User: The target is a resolvase from Methylobacterium nonmethylotrophicum: MAGKMKTGIDPFACKGRQTSIQVRRERARQHAAHVTPVINEVRAGGAMTLRAVADALNARGIPTARGRQWSATQVRRVMTWTA

The starting antibody Fv, numbered sequentially along each chain, is: VH: EVQLLESGGGLVQPGGSLRLSCAASGLTFSDYRMTWVRQAPGKGLEWVSGINAYGTKTYYADSVKGRFTISRDNSKNTLYLQMNSLRAEDTAVYYCAKDPLSFPGFDYWGQGTLVTVSS VL: DIQMTQSPSSLSASVGDRVTITCRSSQGGDIDLAWYQQKPEKAPQSLIYAGDLLESGVPSRFSGSGSGTDFTLTISNLQPEDFATYYCQQQGDSSSTFGGGTKVEIK

The two are predicted to dock like this:
Amino acid sequence: MAGKMKTGIDPFACKGRQTSIQVRRERARQHAAHVTPVINEVRAGGAMTLRAVADALNARGIPTARGRQWSATQVRRVMTWTA
Amino acid sequence: EVQLLESGGGLVQPGGSLRLSCAASGLTFSDYRMTWVRQAPGKGLEWVSGINAYGTKTYYADSVKGRFTISRDNSKNTLYLQMNSLRAEDTAVYYCAKDPLSFPGFDYWGQGTLVTVSS
Amino acid sequence: DIQMTQSPSSLSASVGDRVTITCRSSQGGDIDLAWYQQKPEKAPQSLIYAGDLLESGVPSRFSGSGSGTDFTLTISNLQPEDFATYYCQQQGDSSSTFGGGTKVEIK
Repeated sequence: MAGKMKTGIDPFACKGRQTSIQVRRERARQHAAHVTPVINEVRAGGAMTLRAVADALNARGIPTARGRQWSATQVRRVMTWTA
Repeated sequence: EVQLLESGGGLVQPGGSLRLSCAASGLTFSDYRMTWVRQAPGKGLEWVSGINAYGTKTYYADSVKGRFTISRDNSKNTLYLQMNSLRAEDTAVYYCAKDPLSFPGFDYWGQGTLVTVSS
Repeated sequence: DIQMTQSPSSLSASVGDRVTITCRSSQGGDIDLAWYQQKPEKAPQSLIYAGDLLESGVPSRFSGSGSGTDFTLTISNLQPEDFATYYCQQQGDSSSTFGGGTKVEIK
């Protein structure tokens, strides 16, 4: 049973919150970088709309960062992270 | 620097044929979908035809289907449009355009080549 | 296929004005809409893609907005070089469609 440090002014509390934001941003970038080559491949092969790209990713079983189905909006969001 | 240069336009009689070319440079041509867009004098833009990066899927506007054939030679970085059974309404400046990898649209355009179909 | 209704077909404006051009798509969809600028006797140039993203080198006075079937190009603080014809374009699965164009003229 690990005790937790309890202070009125904890210098790590602010740094921990900033670190968590940085971790979430880095995870989003890593996921976007992982998926972008697949997006480029399906577009080169004939998926001409963002919706068609989403459908191709879903057909391949590739999940979003949150483990969900792709939508055109999610494809756009991923592509703007890598821009 | 990406450059697209159309050629092969000219004056042709109705029922005639022309082959347009688009020479591409400054890019890995085989990565990109390519498109022909035309513009009749004093009129707006009209999408004509598209082709995937591999040359295995082709698409045509209803107005040209069965008369025009898009193709590409990735070893020569060249896009083609074979136009048969030409009609007066095919008179236009023909542009080739590049579809980017990231988003739908046409990020680079050639300067165009004029096709005039007249008796 | 998709039909695009672009309005107005022309407008007159002065340097410094804010102008708005609209496009309506016959099919609701995602953000596959682009905007192009064309000056007389020149090829079109890409201006905005994915509904609201500016191409490299495009001034921030240009902005895109909208969703579903209704999209808008706005030019704030109109400059002399902005007098041109503007086209929207919707990408479909097997075709593409341009709007009819909007000529922006000096008043």

How does it sit?

Reply: Heavy-chain CDR-H2 covers target A44, G45 and M48, while CDR-H3 reaches target N40, R43, R76 and M79. The light chain meets target M48 to L50, and light-chain D52 forms a salt bridge with target R76. Every structure, gain, loss and tie here is computed rather than measured.

User: Heavy-chain N52 hydrogen-bonds to the target's G45 backbone, and heavy-chain F103 contacts target R43, R76 and M79. Does N52D+F103I favour or disfavour complex formation?

Reply: It is predicted to disfavour it strongly. No reliable pose emerges, so either the new charge or the lost aromatic ring could be responsible.

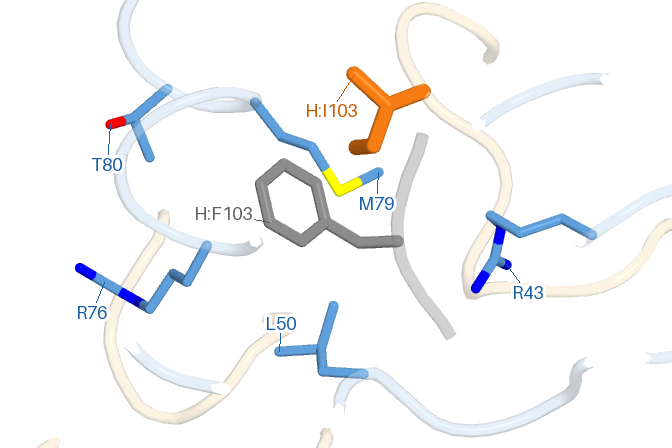
Heavy-chain F103I overlaid on the template's pose, old side chain gray and new orange, with target R43, R76 and M79 in blue. The close-ups each come from a single predicted structure, whose polar contacts are dashed; the text goes by what most predictions agree on, which may be fewer bonds.

User: Light-chain D32 touches target T49 and hydrogen-bonds to the L50 backbone; light-chain G92 grazes target M48 and T49. Which way does affinity move with D32G+G92D?

Reply: Sharply downward in the prediction, with no dependable placement. Glycine cannot make that side-chain bond, and the new aspartate may crowd the target's loop.

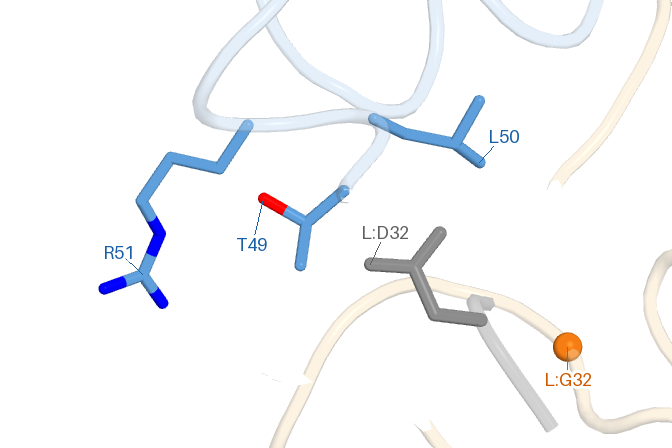
Light-chain D32G beside target T49, L50 and R51.

User: Heavy-chain P100 and S102 both brush target R43, and the serine also target M79. Where does P100D+S102Y stand relative to the template?

Reply: Far behind in predicted binding. Its pose is uncertain, though tyrosine may be too bulky here.

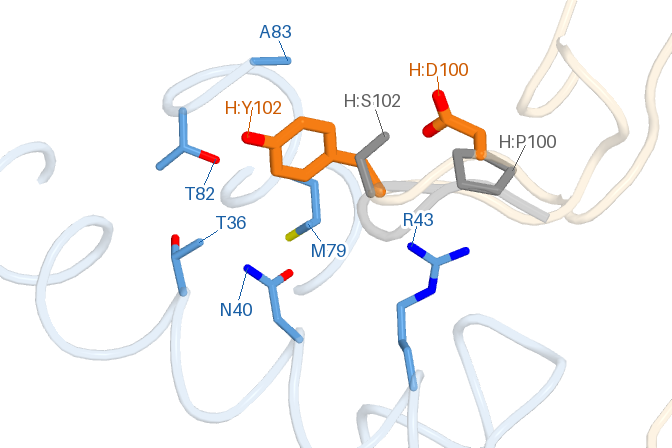
Heavy-chain P100D+S102Y near target N40, R43 and M79.

User: Heavy-chain L101 rests against target N40, its backbone bonding to target R43, while heavy-chain N52 holds target G45. Is N52T+L101H a downgrade?

Reply: Yes, a large predicted downgrade, without a trustworthy pose. Both variants replacing heavy-chain N52 fare badly, suggesting its hydrogen bond matters, although neither isolates it.

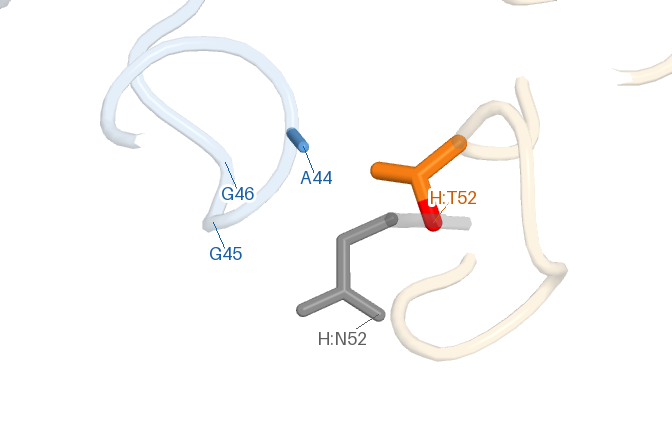
Heavy-chain N52T beside target A44, G45 and G46.

User: Heavy-chain P100R+L101R replaces the proline skimming target R43 and the leucine against target N40. Is the effect on affinity positive, negative or null?

Reply: Positive, as modelled, and this becomes the template. The arginines keep the old contacts, and heavy-chain S102 gains a hydrogen bond to target N40. The benefit may be indirect, with the loop settling differently.

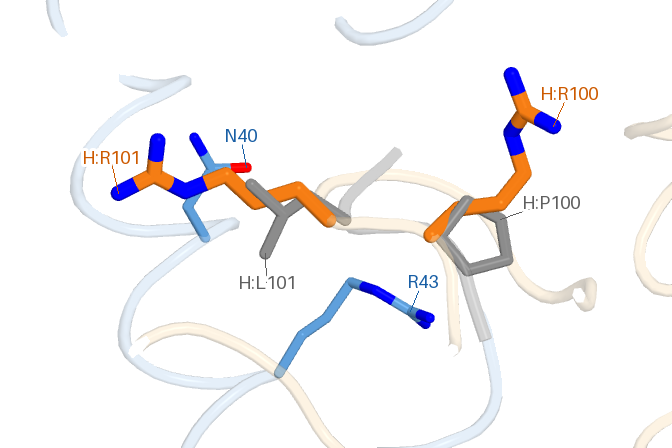
Heavy-chain P100R+L101R with target N40 and R43.

User: Heavy-chain R33 bonds to the target's A47 backbone, touches M48 and lies near the like-charged R43. Heavy-chain P104 grazes target R43 and M48. Is complex formation favoured by R33F+P104V?

Reply: It is predicted to be disfavoured. Valine stays peripheral, while phenylalanine keeps the contact with target M48 but loses the hydrogen bond. Retaining bulk without that bond may outweigh removing the repulsion.

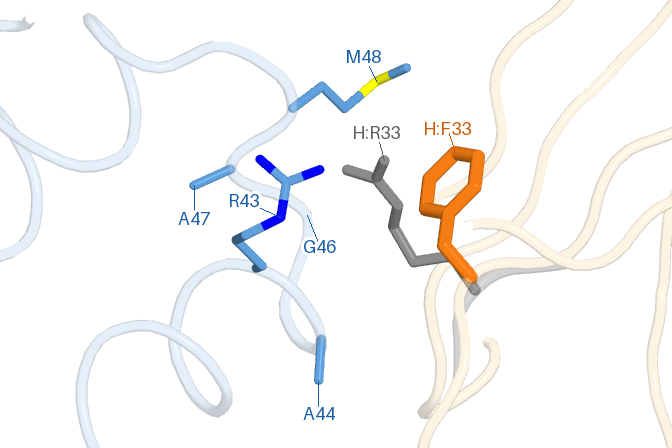
Heavy-chain R33F near target R43, A47 and M48.

User: Heavy-chain S102 bonds to target N40 and R43 and touches M79; light-chain Q91 leans on target M48. Where does S102T+Q91N take affinity?

Reply: Upward in the prediction, so both mutations join the template. Threonine keeps serine's contacts, light-chain N91 bonds to the target's M48 backbone, and heavy-chain Y59 to its G46 backbone. These gains may outweigh the hydrogen bonds lost by light-chain D32 and D93.

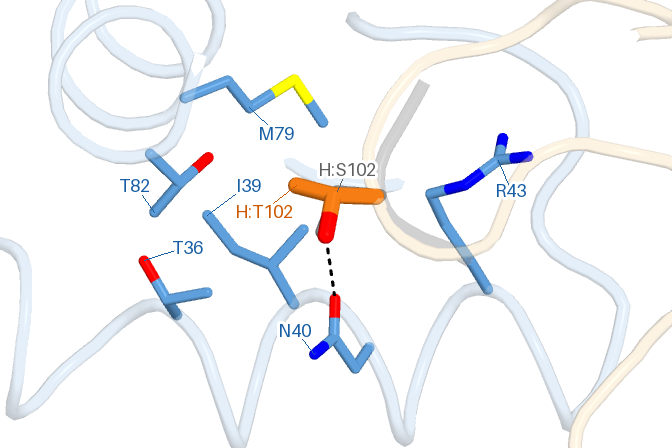
Heavy-chain S102T among target N40, R43 and M79.

User: Light-chain I31 lies against target R76, and light-chain N91 bonds to target M48. How does I31Y+N91I compare with the template?

Reply: Level in predicted binding, so the template stays. Both positions keep their packing. The bonds to target M48 and G46 disappear while those from light-chain D32 and D93 return, plausibly an even trade.

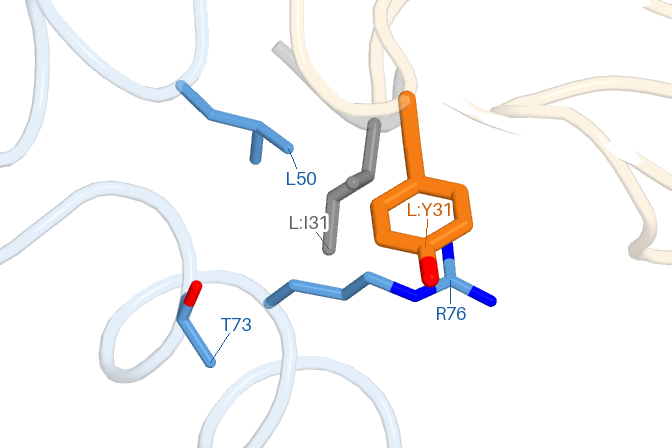
Light-chain I31Y near target L50, T73 and R76.

User: Heavy-chain R33 now contacts target R43, A44 and M48, and light-chain I31 still meets target R76. Should R33G+I31L count as a downgrade?

Reply: No, a predicted upgrade, and the new template. Leucine keeps the packing, glycine makes no lasting contact, and heavy-chain R101 loses its backbone bond to target R43. Removing both bulk and positive charge beside that target arginine may help, though leucine could contribute.

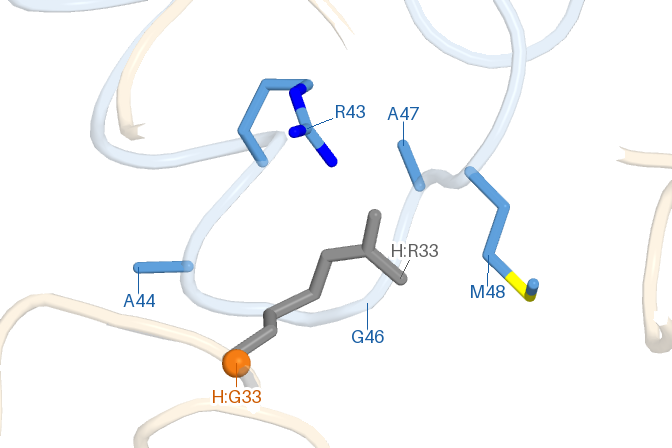
Heavy-chain R33G beside target R43, A44 and M48.

User: Heavy-chain Y59 contacts target G46 and M48, and heavy-chain D99 forms a salt bridge with target R43. What is the effect of Y59D+D99Y on affinity?

Reply: Strongly negative, as computed, with no credible pose. Losing the charge pair, the aromatic packing or both is the likely cause.

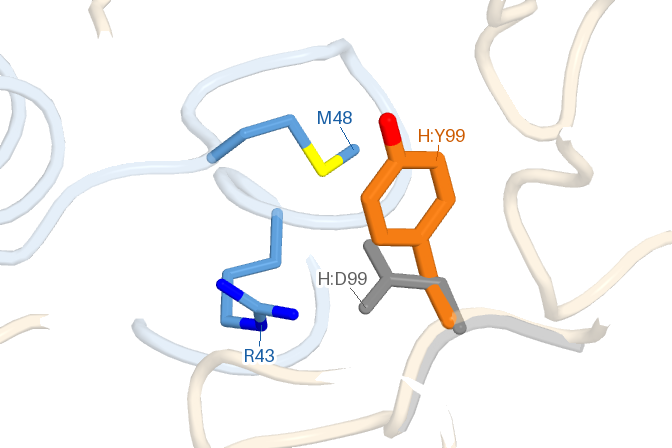
Heavy-chain D99Y with target R43 and M48.

User: Light-chain L31 rests on target R76, and light-chain L53 skims target R76 and A83. Does L31R+L53Y favour the complex or disfavour it?

Reply: Neither; predicted formation is about unchanged, and the template stays. The arginine adds a backbone hydrogen bond to target R76, while tyrosine bonds to target T80 and touches A83. Repulsion between the arginines might offset these gains.

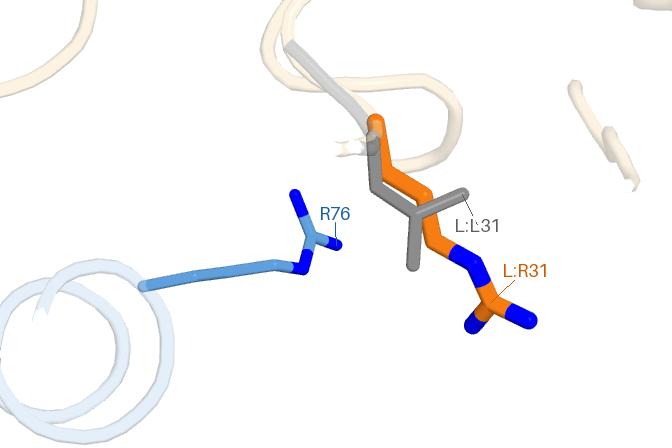
Light-chain L31R beside target R76.

User: Heavy-chain R101 lies against target N40, and light-chain D52 pairs with target R76. Which direction does affinity take with R101Y+D52E?

Reply: Downward, as modelled. Both the packing and the salt bridge survive, so the contacts do not explain the drop.

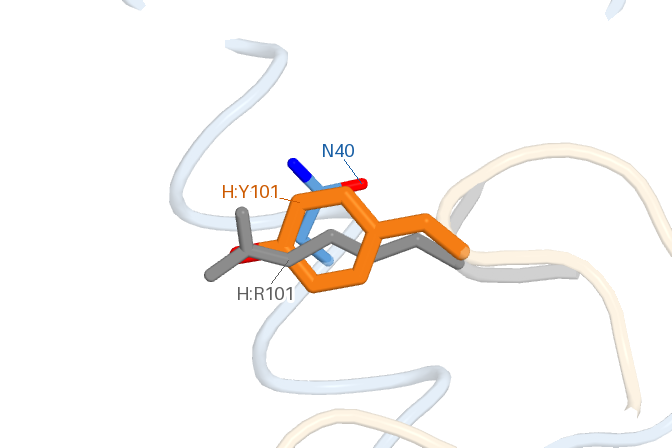
Heavy-chain R101Y beside target N40.

User: Light-chain L31 touches target R76, and light-chain N91 bonds to target M48. Where does reverting them, L31I+N91Q, stand?

Reply: Behind the template in predicted binding. Isoleucine adds contact with target L50, but glutamine loses the backbone bond and heavy-chain D99 its salt bridge. Those losses seem to outweigh new heavy-chain bonds to target A44 and R43.

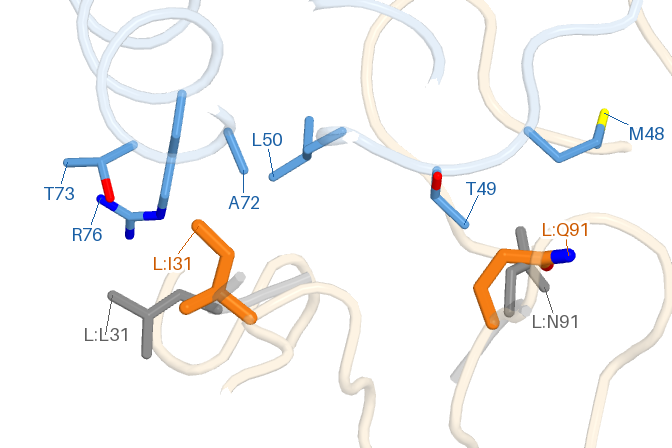
Light-chain L31I+N91Q with target M48, L50 and R76.

User: Heavy-chain P104 now sits against target L50, and light-chain S95 brushes target M48. Is P104T+S95R a step down?

Reply: Yes, a steep one in the prediction, leaving the pose unresolved. Proline may brace CDR-H3, or arginine may suit this already basic surface poorly.

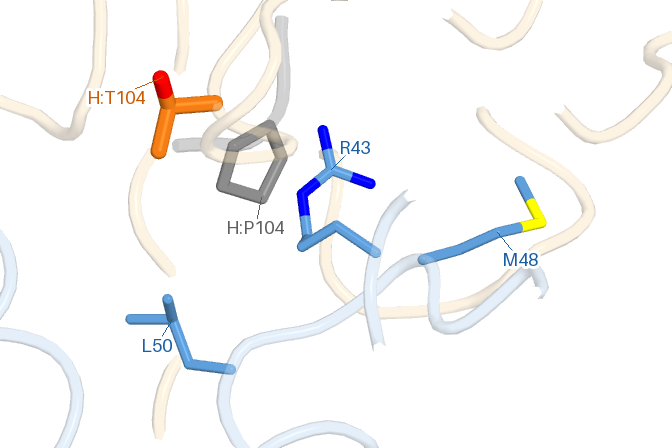
Heavy-chain P104T overlaid on the template's pose, with target R43, M48 and L50.

User: Heavy-chain T56 has no stable target contact, and light-chain S94 only grazes target M48. Is the effect of T56S+S94N positive, negative or null?

Reply: Essentially null for predicted affinity, so neither is kept. Both positions remain peripheral, which probably explains their tolerance.

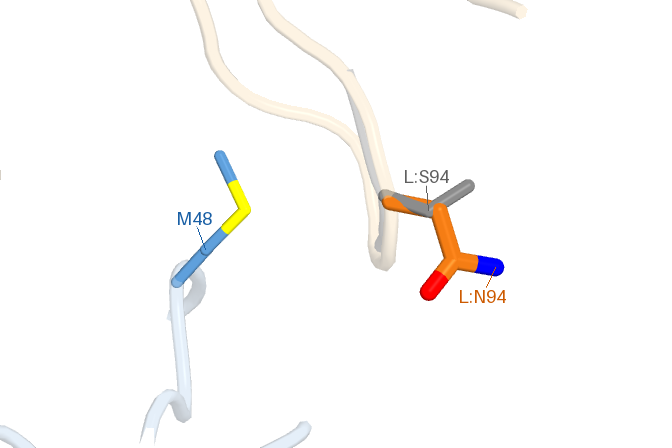
Light-chain S94N near target M48.

User: Heavy-chain T102 bonds to target N40 and R43, and light-chain N91 to target M48. Is complex formation favoured by T102N+N91E?

Reply: It is heavily disfavoured in the prediction. Asparagine still touches target M79, but those hydrogen bonds vanish, along with the heavy-chain D99 salt bridge. The longer side chains probably fit this polar network poorly.

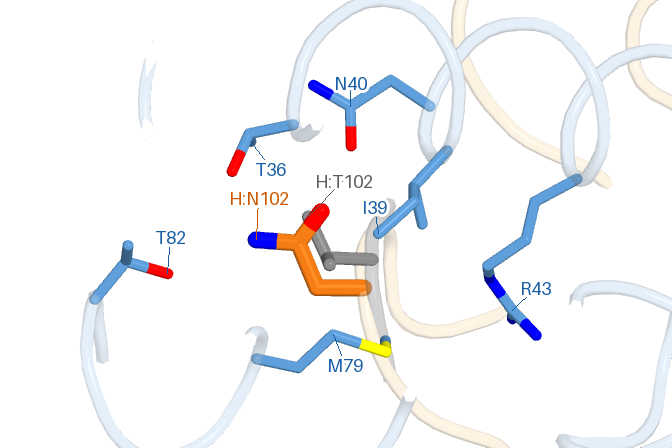
Heavy-chain T102N among target N40, R43 and M79.

User: Which design comes out best?

Reply: The one carrying heavy-chain R33G+P100R+L101R+S102T and light-chain I31L+Q91N. It has a confidently modelled interface and is predicted to bind far better than the start.

Its sequence is: VH: EVQLLESGGGLVQPGGSLRLSCAASGLTFSDYGMTWVRQAPGKGLEWVSGINAYGTKTYYADSVKGRFTISRDNSKNTLYLQMNSLRAEDTAVYYCAKDRRTFPGFDYWGQGTLVTVSS VL: DIQMTQSPSSLSASVGDRVTITCRSSQGGDLDLAWYQQKPEKAPQSLIYAGDLLESGVPSRFSGSGSGTDFTLTISNLQPEDFATYYCQQNGDSSSTFGGGTKVEIK

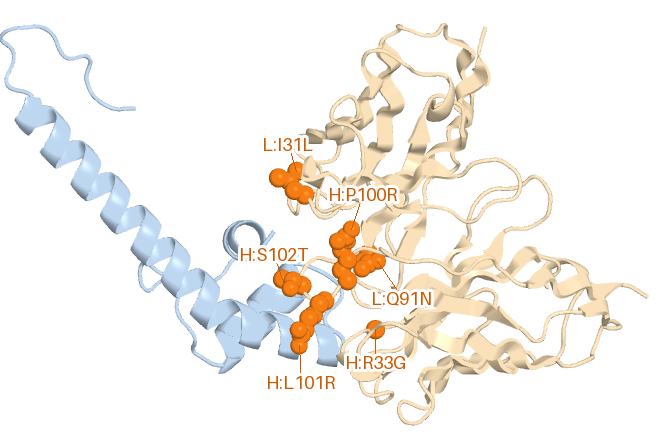
The final complex, target pale blue and binder pale orange, with side chains that differ from the start as orange spheres.

User: What does this target want from a binder?

Reply: The predictions favour surrounding target R43 with an acid at heavy-chain 99 and backbone hydrogen bonds from CDR-H3, with tiny, uncharged heavy-chain G33 nearby. They favour a small hydroxyl side chain at heavy-chain 102 for target N40, aromatic heavy-chain F103 against target M79 and T80, and heavy-chain P104 against target L50. Heavy-chain R100 and R101 may help through loop shape.

The backbone of target G45, G46 and M48 suits hydrogen-bonding partners: heavy-chain N52 and Y59 and light-chain N91. Light-chain D30 and D52 supply acids for target R51 and R76, and light-chain L31 adds nonpolar packing on the latter.

The predictions argue against removing these polar anchors or light-chain D32, enlarging heavy-chain 102 beyond threonine, and adding acids along target G45 to T49. Because the mutations come in pairs, each single-position preference remains an inference.